# Reading the interface between a minibinder and PemK

A phenylalanine sits at the end of the last helix of our target, the growth inhibitor PemK from Pandoraea, just before the chain runs into an acidic tail. Facing it is a helical minibinder of 86 residues.

Target sequence: MDVVKRGEVWVAFFDPAIGAEIKKTRPCVVLSPSAMHKRVQTVIVVPLTSSATCRYGVPVTYAGRQGVMQLSHLKSLDRTRLFRRTGTMSRHMVRDAMARLRDVFSEEPDEAVD

Starting binder: MTRKDMLKSFFKALFEIADKEAKAIKKVAKKRGVSVKEARLGFVVVHALAMGLDEKMIREGNPLLKNVDFKKAKEIGDDIMEELDK

The two are predicted to dock like this:
């Protein structure tokens, strides 16, 4: 039984849950804990982009490719929207991404600045 | 602006997951004699903790969580997860 695991990279559809962008698939990283996926049908993901200018972007490498996790675009998806697993982030990359996310969530003063 | 927006988005995602598990949440709320709203918060709390957030971050993530009783919320959330295992 193939359970979606934390750190996996999947190609996924983000529509209709994100405003009718049904025509596009995007790679994303699963950040929700693997134990959660045993019990619930929904995963928490972060899209990957090639844009270096993404605010709160975390550079990553997976399967010989480079990308940026868009932490600001974190969202929930039904597991059925995950079509194809294309890779897995290293354990340390997932740890660093989660540490960065928690740092953003702290009361540190770095407010939105242009 | 964007820090607060990201934290709000994270908890919005958790509340959306909770809303998809409304049957289990309602069942546990009835069993414990608490409101569905309180049980929903319990679900969100246990998932936020599982993702590594601390109690301070959880209180700041949504106005509904500001004054949450973490001991009670964790007990309710654990009951919901147990219900989902059935």
């Amino acid at each position: 039984m193939d359970v979606v695991k934390r750190g996996e990279v999947w190609v996924a559809f983000f529509d209709p849950a994100i405003g009718a962008e049904i025509k596009k698939t995007r790679p994303c990283v699963v950040l929700s804990p693997s134990a959660m996926h045993k019990r619930v049908q929904t995963v928490i993901v972060v899209p990957l982009t090639s844009s270096a200018t993404c605010r709160y972007g975390v550079p990553v490498t997976y399967a010989g490719r480079q990308g940026v996790m868009q932490l600001s675009h974190l969202k929930s998806l039904d597991r059925t929207r995950l079509f194809r697993r294309t890779g897995t982030m290293s354990r340390h990359m997932v740890r660093d991404a989660m540490a960065r996310l928690r740092d953003v969530f702290s009361e540190e003063p770095d407010e939105a600045v242009d | 602006m964007t820090r607060k927006d990201m934290l709000k988005s994270f908890f919005k995602a958790l509340f959306e997951i909770a809303d998809k598990e409304a049957k289990a949440i309602k069942k546990v709320a009835k069993k414990r004699g608490v409101s569905v709203k309180e049980a929903r918060l319990g679900f969100v709390v246990v998932h936020a903790l599982a993702m590594g957030l601390d109690e301070k971050m959880i209180r700041e993530g949504n106005p509904l969580l500001k004054n949450v009783d973490f001991k009670k919320a964790k007990e309710i959330g654990d009951d919901i997860m147990e219900e989902l295992d059935k």

That phenylalanine is Phe105. The binder's first helix runs past it and across the target's Leu74, Ser76 and Ile44, while its second and fourth helices meet the target's Met36 and Arg39. All structures and outcomes here are predicted by computation, and none has been checked by experiment. We compare each design with the template, meaning the best design so far.

## Around Phe105 and Arg39

Suppose the starting binder acquires S9L+E60R: which way does binding move? Upward, the prediction says. On the binder's first helix, Ser9 has no steady partner, whereas Leu9 rests against the target's Ser72 and Leu74. On the third helix, Glu60 only grazes target Phe105, but Arg60 hydrogen bonds to its backbone and lies against Glu107. Added nonpolar contact and a charge better suited to the acidic tail could both help, though we cannot divide the credit. Both substitutions enter the template.

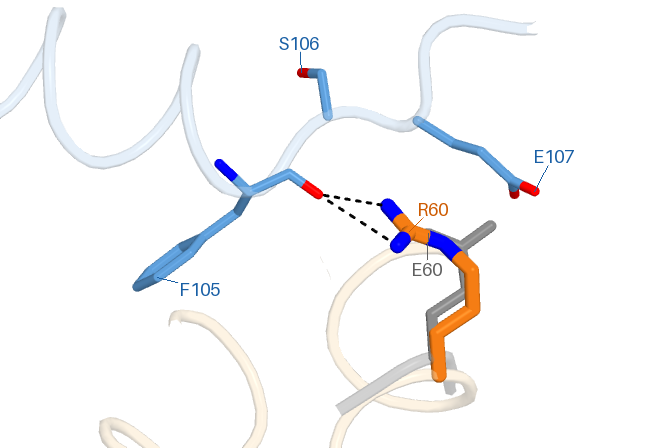
E60R is shown with the old side chain in gray, the new one in orange, and target Phe105, Ser106 and Glu107 in blue. These views use one predicted model apiece and draw its polar contacts as dashes; some don't hold up in repeat predictions, and the text doesn't count them.

How does D85N affect the favourability of binding? It is predicted to stay about the same. Asp85, on the binder's fourth helix, forms a salt bridge with target Arg39, while neutral asparagine merely brushes Lys38 and Arg39. The bridge appears to be worth little, perhaps because water competes for both charges. The template keeps Asp85.

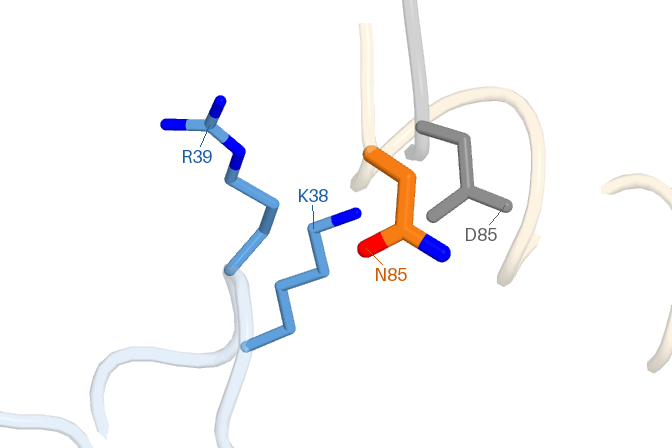
D85N is shown beside target Lys38 and Arg39.

Would leaving L53S off the panel mean missing a better binder? No, predicted binding falls sharply, and Leu53 stays. From a binder loop, this leucine covers target Phe105, whereas serine makes no lasting contact. The binder's Arg3 also loses its salt bridge to target Glu108. A small polar side chain probably cannot replace leucine's nonpolar surface against the ring.

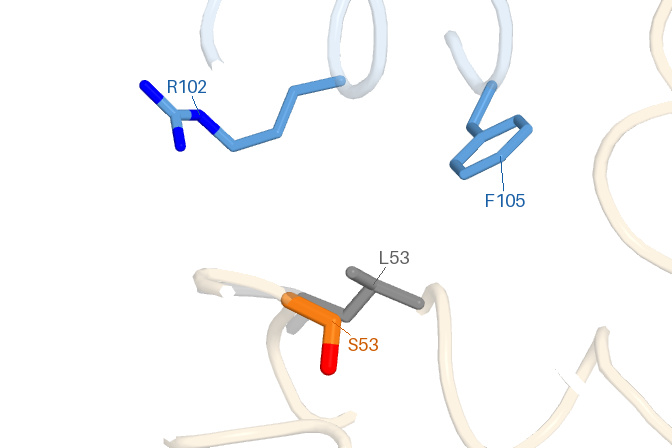
L53S is shown with target Arg102 and Phe105.

## The last helix and its neighbouring surfaces

Does binding get worse or better with R3E+R60K? Much worse, by prediction, so neither is kept. The binder's Arg3 donates hydrogen bonds to the backbone of target Asp103 and Val104 and pairs with Glu108. Glutamate finds the target's Arg55 and Tyr56 instead, but sits near the like charge of Glu107. Binder Lys60, meanwhile, loses the bond to the Phe105 backbone. Charge reversal is a plausible cause, although either substitution may contribute.

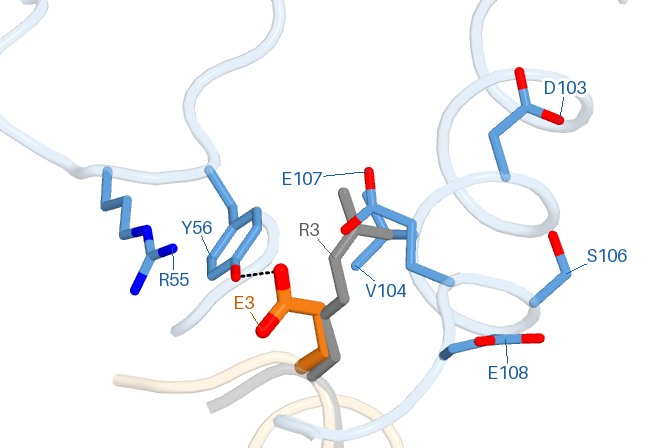
R3E is shown among target Arg55, Tyr56, Asp103, Val104, Glu107 and Glu108.

Does R3K+A13I bind more strongly than the template? No, the two are computed to be about level. On the binder's first helix, Lys3 keeps the salt bridge to target Glu108 but gives up arginine's bonds to the Asp103 and Val104 backbone. Further along, Ile13 settles against target Ile44, Leu74, Lys75 and Ser76, a surface alanine hardly reaches. A gain may offset a loss, or both may be minor. The template stands.

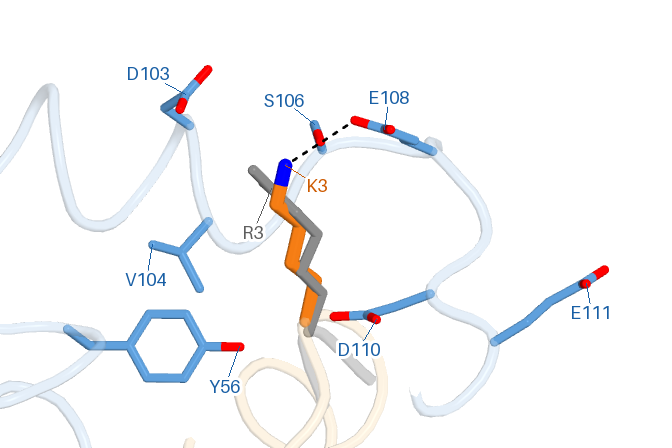
R3K is shown near target Tyr56, Asp103, Val104 and Glu108.

Is L7K+M51L an improvement or a liability? Neither, according to the prediction, and it is set aside. The binder's Lys7 retains leucine's contact with target Phe105 and adds Val104, presumably through its hydrocarbon stem. On the second helix, Leu51 still meets target Ser32, Pro33 and Ile44, but lacks methionine's reach to Leu31 and Met98. That reach seems dispensable, at least in this pairing.

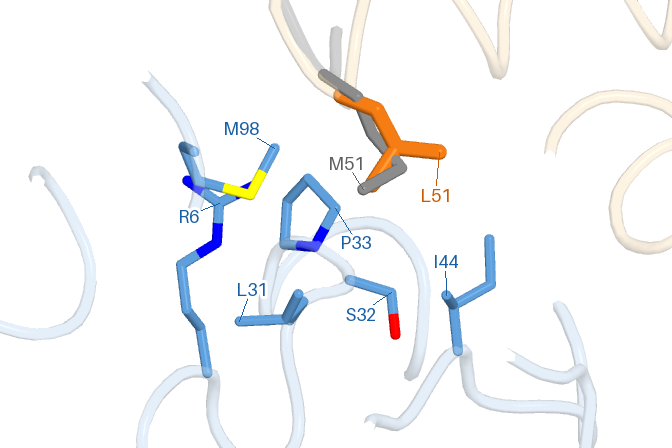
M51L is shown with target Leu31, Ser32, Pro33, Ile44 and Met98.

If the template takes on L7R, where does binding go? It is predicted to rise. Like leucine, the binder's Arg7 leans on target Phe105, but it also hydrogen bonds to the backbone of Val104 and Ser106. Carbonyl groups at a helix end often lack partners, and arginine's broad tip can serve several at once. Lysine makes no such bonds here, which supports that explanation. Arg7 joins the template.

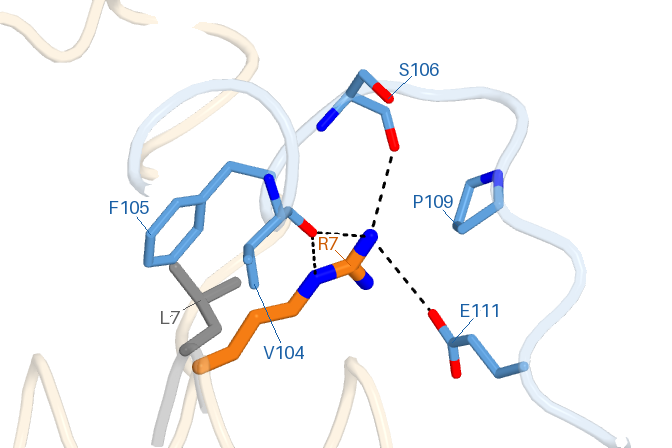
L7R is shown beside target Val104, Phe105, Ser106 and Glu111.

What does M57R+D85A do to the energetics of binding? The computed effect is close to nothing. On the binder's third helix, Arg57 preserves methionine's contacts with target Arg102 and Phe105 and adds hydrogen bonds to Ser106 and the Arg102 backbone. Binder Ala85 gives up the salt bridge to target Arg39. Since that bridge seems expendable in D85N, the new bonds probably add little. Neither substitution is carried forward.

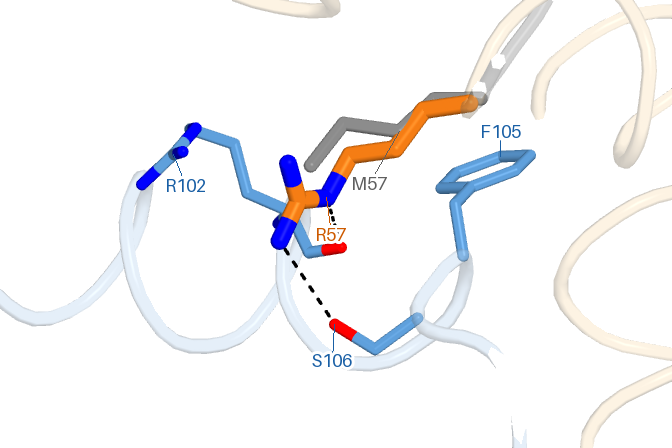
M57R is shown with target Arg102, Phe105 and Ser106.

## Along the binder's first helix

If we skip M6F, do we overlook a stronger binder? No, binding is expected to decline. The binder's Met6 lies among target Tyr56, Leu71, Ser72 and Val104. Phenylalanine adds Leu74, Leu101 and Phe105 but leaves Tyr56, and the backbone of binder Met1 loses its bond to target Arg55. The rigid ring may unsettle the start of the helix despite touching more of the target. Met6 remains.

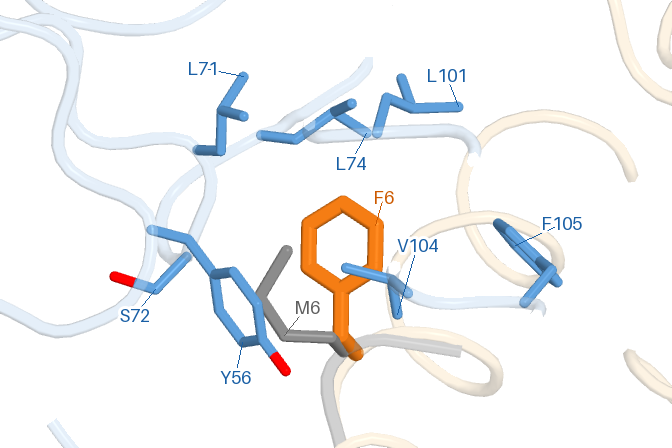
M6F is shown among target Tyr56, Leu71, Leu74, Leu101, Val104 and Phe105.

Is binding better or worse with L9F? Worse, the calculation suggests. The binder's Leu9 fits against the target loop at Ser72, His73 and Leu74, whereas phenylalanine only skims Ser72 and Leu74. Both side chains are hydrophobic, so the likely difference is shape, with a flat ring fitting this loop less well. The template keeps leucine.

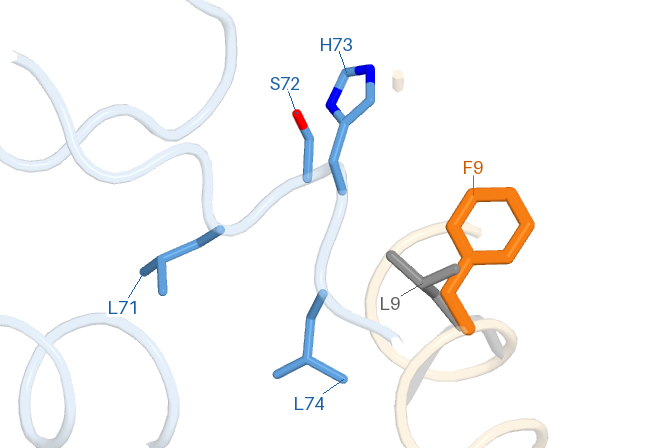
L9F is shown beside target Leu71, Ser72, His73 and Leu74.

Does E16V+L53R bring about stronger binding? No, predicted binding is far weaker, and the template is unchanged. The substitutions remove binder Glu16, which hydrogen bonds to target Ser76, and binder Leu53, which covers Phe105. This design cannot be placed reliably on the target, so its new contacts are unknown. L53S makes the missing leucine a reasonable suspect, without clearing E16V.

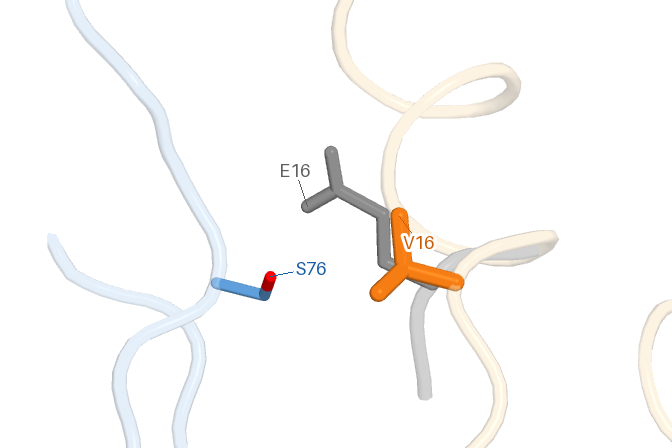
E16V is shown near target Ser76, with the variant laid onto the template's pose.

Does K20R help binding or hinder it? It is modelled as neutral. The binder's Lys20 scarcely reaches target Thr42 and Asp78, while arginine makes a hydrogen bond to Thr42. Such a bond may do little more than replace one to water. Lys20 stays.

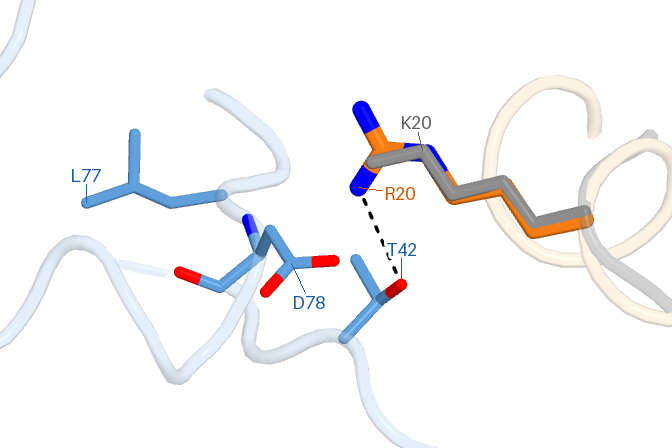
K20R is shown with target Thr42, Leu77 and Asp78.

## From the acidic tail to Met36 and Ile44

Imagine adding M1I+R60E: in which direction does binding shift? Downward, by prediction, so neither is adopted. At the binder's tip, Ile1 still touches target Tyr56 and Ser72, but its backbone bond to Arg55 disappears. Binder Glu60 has no steady partner, losing arginine's bond to the target's Phe105 backbone and its salt bridge with Glu107. An acid probably suits the acidic tail poorly, though M1I may share the cost.

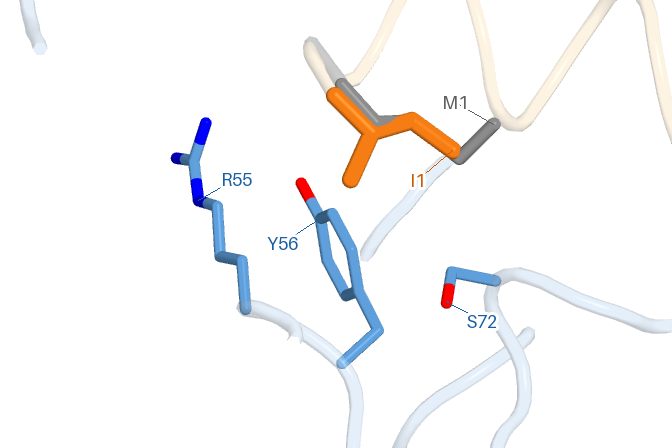
M1I is shown beside target Arg55, Tyr56 and Ser72.

How does the favourability of binding respond to H47Y? It is computed to go up. On the binder's second helix, His47 touches target Met36, and the longer tyrosine spans both Met36 and Ile44. The fourth helix gains contacts too, with Met81 meeting target Met36 and Leu84 meeting target Arg39. Fuller coverage of this largely nonpolar patch is the likely benefit. Tyr47 enters the template.

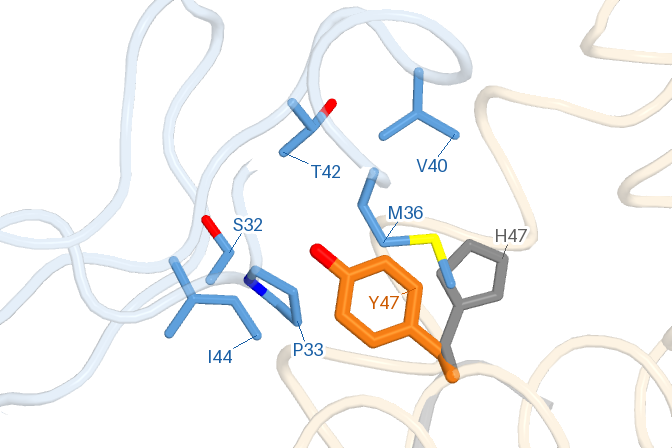
H47Y is shown among target Pro33, Met36, Val40, Thr42 and Ile44.

Would passing over M57W cost us a better binder? No, modelled binding weakens, and Met57 is retained. Tryptophan keeps methionine's contact with target Phe105 and adds Ser106. However, binder Arg3 loses its bonds to the target backbone at Val104 and Ser106, and binder Arg7 loses its bond at Ser106. Since flexible arginine appears tolerated at position 57, rigid bulk may be what disturbs this network.

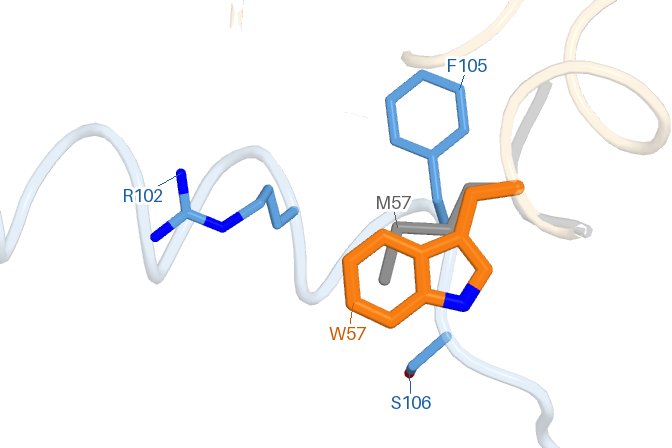
M57W is shown with target Arg102, Phe105 and Ser106.

## The centre and edges of the interface

Does F10L make binding worse or better? Most likely neither, the prediction says. Phe10, on the binder's first helix, contacts target Leu101 and Phe105. Leucine holds on to Phe105 and trades Leu101 for Leu74, suggesting that a nonpolar side chain can serve here without being aromatic. The template keeps Phe10.

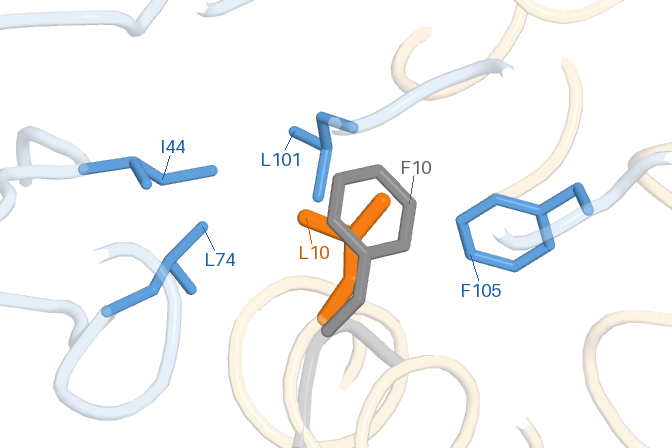
F10L is shown among target Ile44, Leu74, Leu101 and Phe105.

Does E21D give tighter binding than the template? No, it is expected to be about equal. The binder's Glu21 rests on target Val40, and the shorter aspartate keeps that contact while adding a hydrogen bond to the Gln41 backbone. Elsewhere, binder Arg3 loses a salt bridge with target Asp103. The contacts do not tell us whether these changes cancel or simply matter little. Glu21 stays.

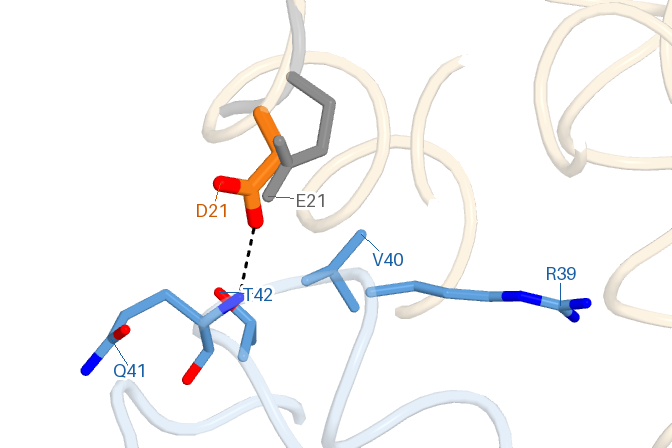
E21D is shown beside target Arg39, Val40, Gln41 and Thr42.

Is R7L+R60K an asset or a liability? A liability, as computed, and it is not kept. Binder Leu7 still touches target Phe105 but cannot make arginine's bonds to the Val104 and Ser106 backbone or its salt bridge with Glu111. Binder Lys60 retains a positive charge yet loses its hold on target Phe105, Ser106 and Glu107. The earlier L7R result suggests that position 7 explains at least part of the decline.

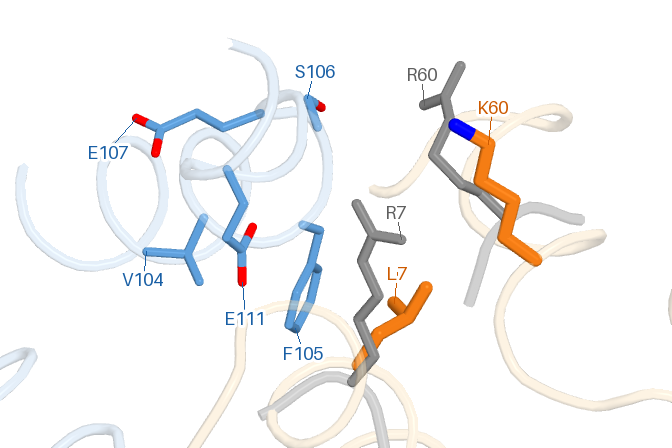
R7L+R60K is shown with target Val104, Phe105, Ser106, Glu107 and Glu111.

## The whole interface

The best design carries L7R+S9L+H47Y+E60R and is predicted to bind far better than the start, with a confidently modelled interface.

Its sequence: MTRKDMRKLFFKALFEIADKEAKAIKKVAKKRGVSVKEARLGFVVVYALAMGLDEKMIRRGNPLLKNVDFKKAKEIGDDIMEELDK

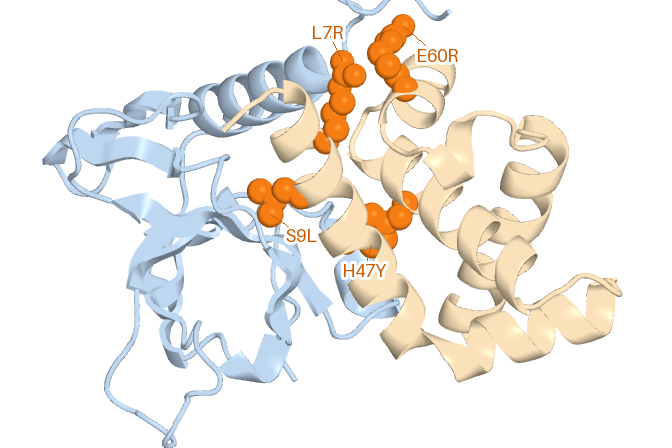
The final complex is shown with the target in pale blue, the binder in pale orange, and the side chains that differ from the start as orange spheres.

What, then, does PemK want from a binder? The predictions favour nonpolar cover for the target's Phe105, most clearly from binder Leu53, with Met57 and either phenylalanine or leucine at position 10 alongside. They also favour flexible methionine at binder position 6, leucine at 9 against the target's Ser72 to Leu74 loop, and tyrosine at 47 across target Met36 and Ile44.

Where the target's last helix opens into its acidic tail, they favour positive side chains that also donate hydrogen bonds to the backbone. The case is clearest for binder Arg7, while the support for Arg3 and Arg60 comes only from paired substitutions. The polar changes tried at binder positions 20, 21 and 85 make little predicted difference.

The predictions argue against replacing the binder's Leu53 with a polar residue, against large rigid rings at positions 6, 9 and 57, and, less certainly, against acids at positions 3 and 60.